Client: The target is a DUF2996 domain-containing protein from Cyanobacteriota: MSETPETAAKRPVKEKAPALEDLPFAEFVGQHFVPKLGTALQEAGATDAVVELQDLAVQGRWGSYRFAVYFAKPELNAQKAFACGPRDRTLGTLEPFLIDERKITLDLLVFGVVQRLNAQKWLTIN

The starting antibody Fv, numbered sequentially along each chain, is: VH: QVQLQESGPGLVKPSQTLSLSCTVSGGSISSSKSQWSWIRQYPGKGLEWIGYILSEGVTNYNPSLKSRITISQHTSENQFSLKLNSVTVADTAVYYCARAESPYYFSSDFDIWGQGTMVTVSS VL: QSVLTQPPSASGSPGQSVTISCTGTSSDVGFELEFSWYQHHPGKAPKLIISEDDERPSGVPDRFSGSKSGNTASLTVSGLQAEDEAEYYCSSRPNILTPVFGGGTKLTVL

The predicted pose of the binder on its target:
């Protein structure tokens, strides 16, 4: 796109659309991470999965299971922790989550959770 | 306004389980921003963090002690507890309960402490 | 077991300034450490005097100050007074999950 000189003072500044990961934390997590994670869990066999953001924790539950992803600050690149366990009991102990990753993306967050739950053999992924 | 008080036996025999309670007053143990910890000080030595419990019941334990620790909430009594199994003389210490509070889940800013209770492990 | 290193002792005369260091060792965590400091008089509970590297909680005198450079935190006590004689501990989270304490520094007021 080119710009014309006659509108420079009042012309809207054109900017590249921001990446999803550039959105404010609550907007990115609430509008993108939570829904995409819900869909990914349902596709992996947790058809009644419910995922929600409460404070700085993304929490999910289905069947007899639940999990939480905790963010240390309202920032995608903040340190993160993961816990999972039976739905009707306290979660297990916290473990580090994606702490070695230089760049956090939506896909990495979603697949990171699915990978952790699949390691517990709670999902029916092939 | 929030105050913490430890309670439990001052003498425990080797190989037994050390059980302590921390009573919270002037506030609620169910506060969503609070991290409820046990911390100890060996005589003449420094502080060692033992573990914490969050308001949701999620726990985290010092890796060096993890196999021997259980921390639990007792919401109806506004208390949280520590059980440390298979104690030895090395577990002789002053035990503190402490609160860390932050707008974020994870903090090393323990802003409220109990007075501490001395526990001696001795035959 | 601590990943935070403090000098075992420090001293100063009344009215002087003393600085106590706390150095974190490298860890598997790729994030900058955030430090807090505690004052501990024997027989009493520890007291938080510096949070978030340089913040003073309400009621802490402004002669206590904190700073950080890299993974080394510093506590400075200026205008040293007799009641400042105590043990001082730094704390941080080298791992997001696990708070640790330094070994402590015994501050003597001469």

Consultant: Every structure and change in binding here is computed, not measured.

Client: Determine whether binding rises after VH E56F/V58I/Y104L.

Consultant: No, it is predicted to fall. Originally, VH E56 grazes target Y70 and T90, VH V58 rests against target L91 and L94, and VH Y104 lies along target A72, K73 and P74. The variant cannot be placed reliably, so contacts cannot explain the loss.

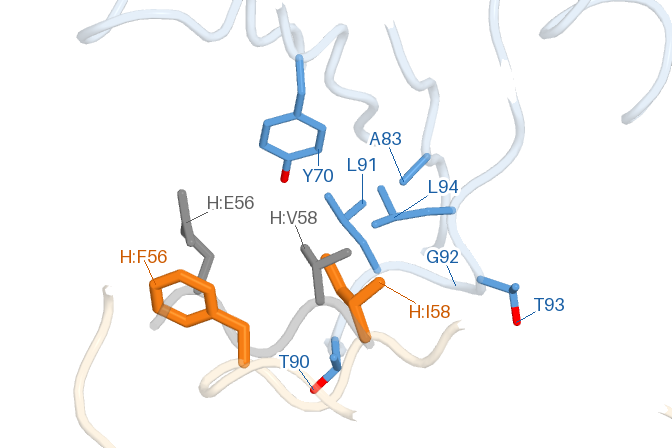
VH V58I/E56F near target Y70, L91 and L94, with old side chains gray, new ones orange and target residues blue. Only one of the repeated predictions is pictured each time, with dashes for its possible hydrogen bonds; the description keeps to bonds found in a majority of the models.

Client: Does VH G57D/V58A make a better or a worse binder?

Consultant: A better one, by prediction. In CDR-H2, D57 settles against target T90, which glycine only brushes, while the smaller A58 still reaches target L91 and L94. Either mutation could be responsible, and both enter the running best.

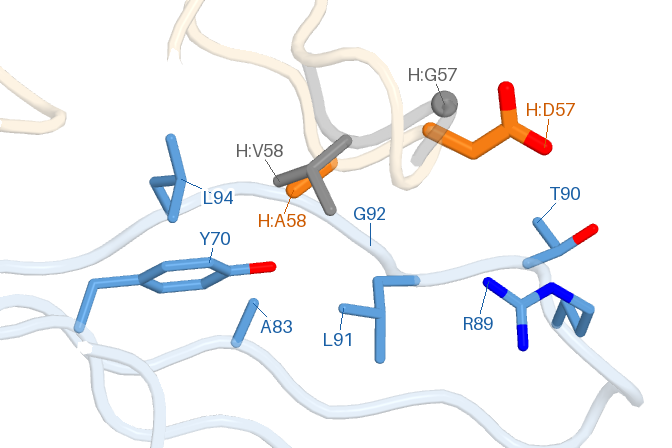
VH V58A/G57D beside target T90, L91 and L94.

Client: Would VL D28N/V29F bind any differently from the running best?

Consultant: Essentially no differently, the predictions say. VL N28 turns a faint contact with target Q79 into a hydrogen bond, but VL F29 loses valine's slight touch on target I99 and R102. Neither mutation is kept.

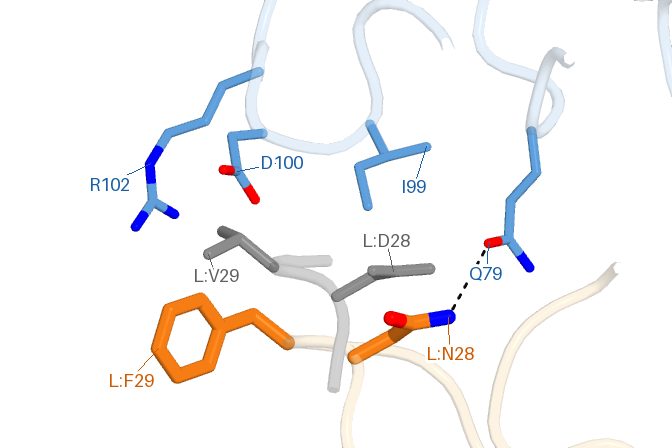
VL D28N/V29F near target Q79, I99 and R102.

Client: Would VH K33Y with VL D54S/P94V be worth keeping?

Consultant: Yes, predicted binding improves. VH 33 gives up its salt bridge to target D55, but tyrosine covers both D55 and L56, perhaps a useful trade of charge for nonpolar contact. VH E56 now meets target Y70, while nearing the like-charged D55. Neither VL position touches the target steadily, before or after. All three mutations carry forward, with the credit unresolved.

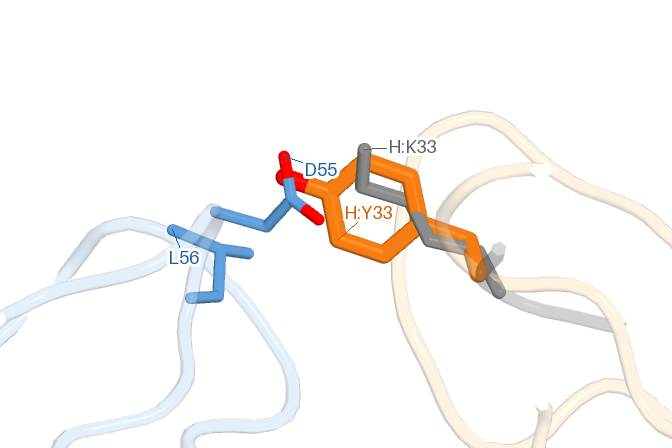
VH K33Y beside target D55 and L56.

Client: What consequence does VH Y33L/Y104L with VL F31I have?

Consultant: Modelled binding becomes much weaker. VH L33 retains target D55 and L56, and VL 31 skims target Q79 either way. The clearest loss is in CDR-H3, where Y104 contacts target L56, K73 and P74 but leucine holds none, suggesting that this patch needs a broad ring.

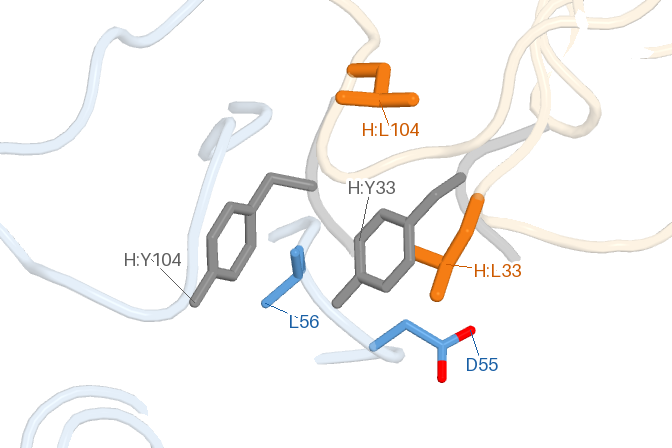
VH Y104L/Y33L with target D55 and L56, the old binder laid onto the new pose.

Client: Does binding rise after VH T59F with VL L97F?

Consultant: No, it falls sharply in the prediction. VH F59 adds contact with target T90, G92 and T93, keeping the backbone hydrogen bond to L94 but losing the one to G92. VL F97 adds target A81 to L94, E95 and P96. The extra contacts do not explain the drop; the rings may be too bulky.

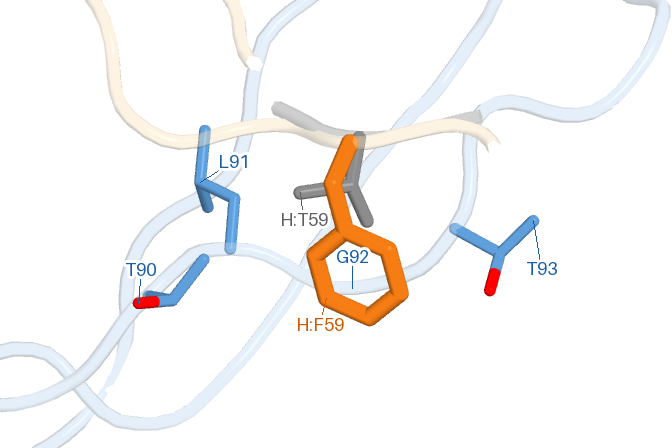
VH T59F beside target T90, L91, G92 and T93.

Client: Is the binder better or worse with VH S30T/S31T and VL E55K/R93L?

Consultant: It is predicted to be better, and all four join the running best. None of these positions has a lasting target contact before or after, so any benefit is presumably indirect, perhaps through loop shape.

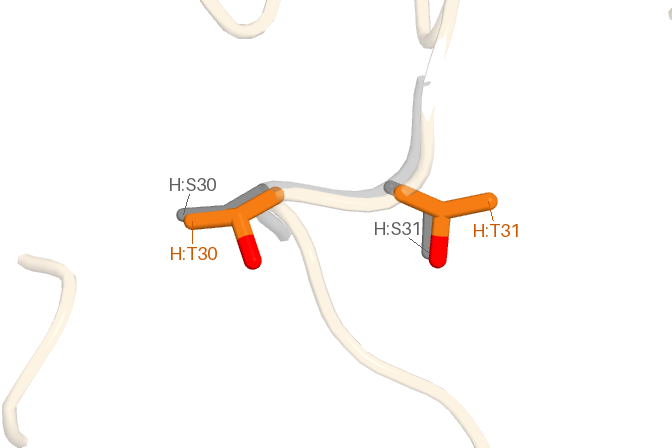
VH S30T/S31T, with no target residue close enough to draw.

Client: Would VH Y33T/A58K/Y104P bind any differently?

Consultant: Yes, far more weakly, as modelled, and with no trustworthy placement. The mutations remove two contacting rings and put a long, charged side chain where VH A58 nestles among target Y70, L91 and L94. Any of these could hurt.

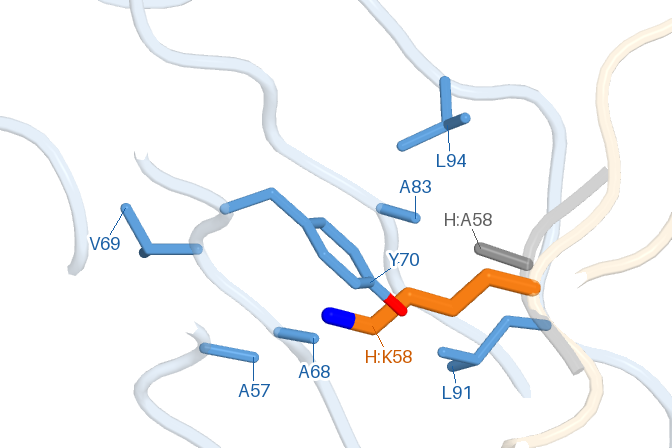
VH A58K near target Y70, L91 and L94, the variant laid onto the earlier design's pose.

Client: Is VH S32W/Y105F worth adopting?

Consultant: No, predicted binding declines steeply. VH W32 preserves serine's hydrogen bond to target D55 and spreads over Q54, D55 and A57. VH F105 meets target L56, A57 and Y70 just as tyrosine does. The contacts leave this unexplained, though tryptophan's bulk or the missing hydroxyl might matter.

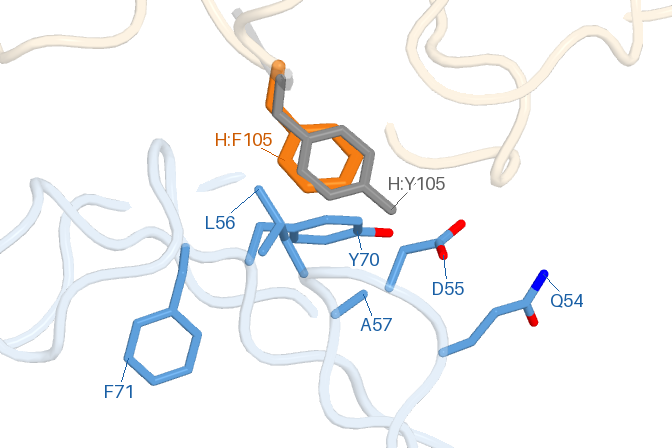
VH Y105F beside target L56, A57 and Y70.

Client: What does VH Y33G/D57G/A58V with VL P99L do to binding?

Consultant: It weakens in the prediction. VH G33 leaves target D55 and L56. In the running best, VH D57 forms a salt bridge with target R66 and a backbone hydrogen bond with L91; glycine loses both. VH V58 loses target Y70, and VL 99 stays out of contact. New hydrogen bonds to target Y70 and T93 apparently cannot compensate.

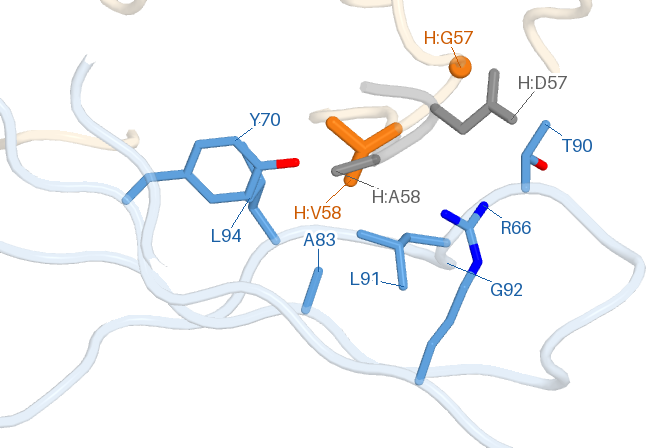
VH A58V/D57G near target R66, Y70, T90 and L91.

Client: Determine whether binding rises after VH Y33H/Y105N with VL L97V.

Consultant: No, a large fall is predicted. VH H33 hydrogen-bonds to target D55 but loses L56. VH N105 trades tyrosine's contact with target L56 and A57 for hydrogen bonds to the backbone of L56, F71 and A72. The shorter VL V97 lets go of target L94, E95 and P96. Polar bonds seem a poor replacement for this nonpolar coverage.

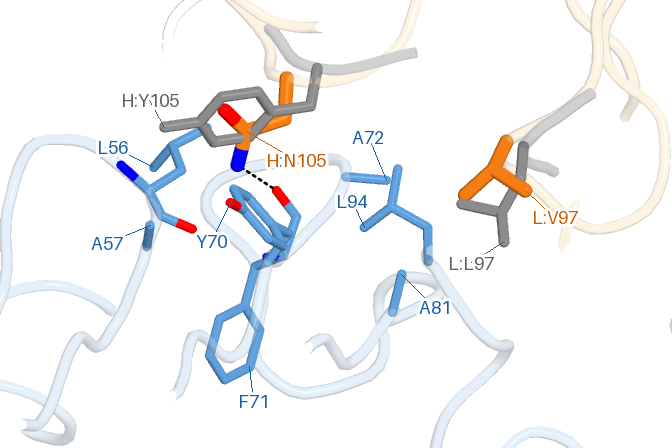
VH Y105N and VL L97V near target L56, Y70, A81 and L94.

Client: Could you assess whether VH Y104V/Y105W makes a better or a worse binder?

Consultant: A worse one, as computed. VH V104 reaches only target A72, abandoning L56, K73 and P74. VH W105 keeps target L56 and Y70 and hydrogen-bonds to the D55 and L56 backbone, but loses A57. A larger ring at 105 does not appear to offset losing its neighbor's.

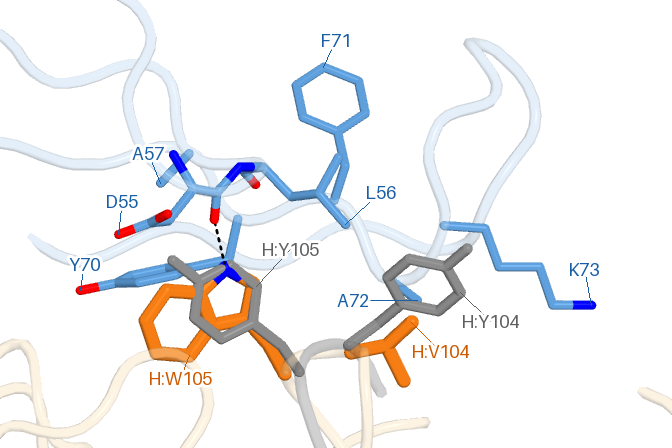
VH Y105W/Y104V near target D55, L56, Y70 and A72.

Client: Would VH Y33G/E56D/A58V change how the target is bound?

Consultant: Yes, the predictions have it bound much more weakly. VH G33 again loses target D55 and L56. VH D56 escapes the like charge of target D55 and hydrogen-bonds to R66 and Y70, while VH V58 adds target A83. However, VH D57 loses its bonds to target R66 and L91, and VH L54 leaves target L94, suggesting an unsettled CDR-H2.

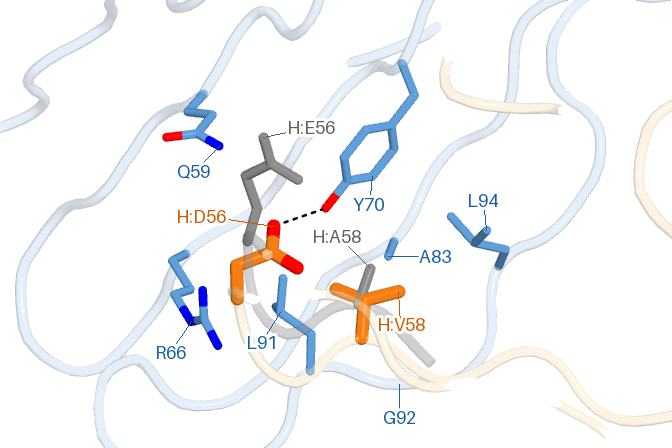
VH A58V/E56D near target R66, Y70, A83 and L94.

Client: Would VH Y52L with VL G30E/N95L be worth keeping?

Consultant: No, modelled binding drops heavily. VL E30 gains a salt bridge to target R102, and VL 95 shifts a glancing contact from target P96 to Q79. But VH 52 loses target L94, VH Y33 loses target L56, and VH S32 loses its hydrogen bond to target D55, which plausibly outweighs the new bridge.

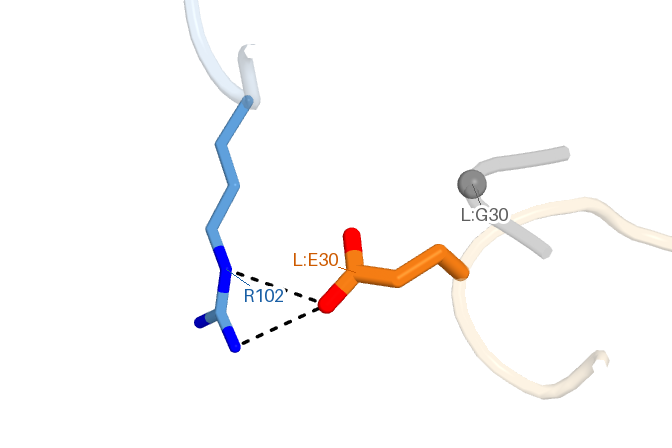
VL G30E beside target R102, the old binder laid onto the new pose.

Client: What consequence does VH A58E/T59I have?

Consultant: Predicted binding becomes far weaker, and no dependable pose emerges. Glutamate brings a charge to alanine's largely nonpolar site among target Y70, L91 and L94. Isoleucine adds bulk where VH T59 pairs with the target L94 backbone. Either is a possible cause.

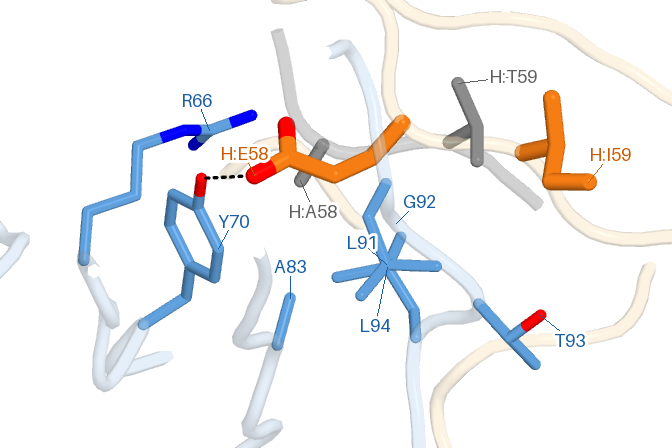
VH A58E/T59I near target Y70, L91 and L94.

Client: Does binding rise after VH I53F/Y104F with VL G30D/N95Y?

Consultant: No, it is expected to fall. VH F104 keeps tyrosine's contacts and adds target A72, VL D30 forms a salt bridge with target R102, and VL Y95 meets target I99. Yet VH 53 loses its light touch on target T90, VH E56 leaves target Y70, and VH D57 loses its backbone bond to target L91. A disturbed CDR-H2 may be the cost.

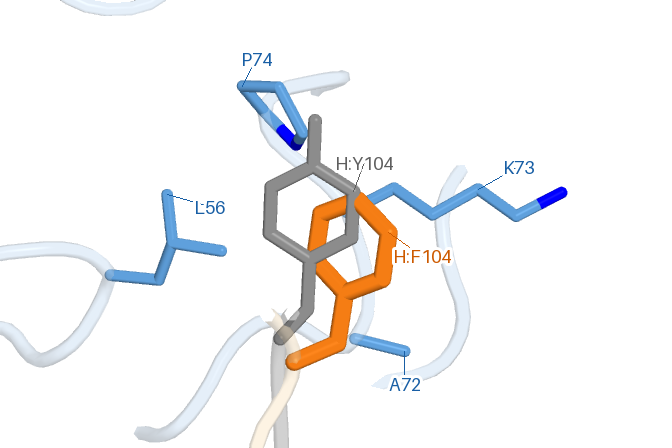
VH Y104F beside target L56, A72, K73 and P74.

Client: Which design is best overall?

Consultant: The one combining VH S30T/S31T/K33Y/G57D/V58A with VL D54S/E55K/R93L/P94V. It is predicted to bind far better than the start, with moderate confidence in the interface: VH: QVQLQESGPGLVKPSQTLSLSCTVSGGSITTSYSQWSWIRQYPGKGLEWIGYILSEDATNYNPSLKSRITISQHTSENQFSLKLNSVTVADTAVYYCARAESPYYFSSDFDIWGQGTMVTVSS VL: QSVLTQPPSASGSPGQSVTISCTGTSSDVGFELEFSWYQHHPGKAPKLIISEDSKRPSGVPDRFSGSKSGNTASLTVSGLQAEDEAEYYCSSLVNILTPVFGGGTKLTVL

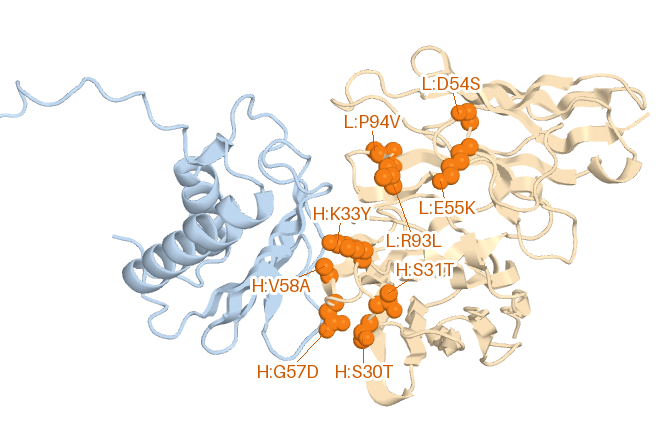
The final complex, target pale blue and binder pale orange, with side chains that differ from the start as orange spheres.

Client: What does this target want from a binder?

Consultant: The predictions favor aromatic coverage, though mutations always come in groups, so individual preferences are inferred. Tyrosines at VH 33, 104 and 105 surround target L56, and VH F106 covers target Y70, A72 and A81. Target L94 gathers VH Y52, L54 and A58 and VL L97, with VL I96 nearby against target Q79 and K80.

The favored polar anchors are VH S32 to target D55, VH D57 to target R66 and the L91 backbone, and the VH T59 backbone to target L94.

The predictions argue against bulk or charge at VH 58, larger residues at VH 59, resizing VL L97, and giving up the rings at VH 33, 52, 104 or 105. Extra hydrogen bonds or a salt bridge to target R102 do not appear to repay disturbing that core.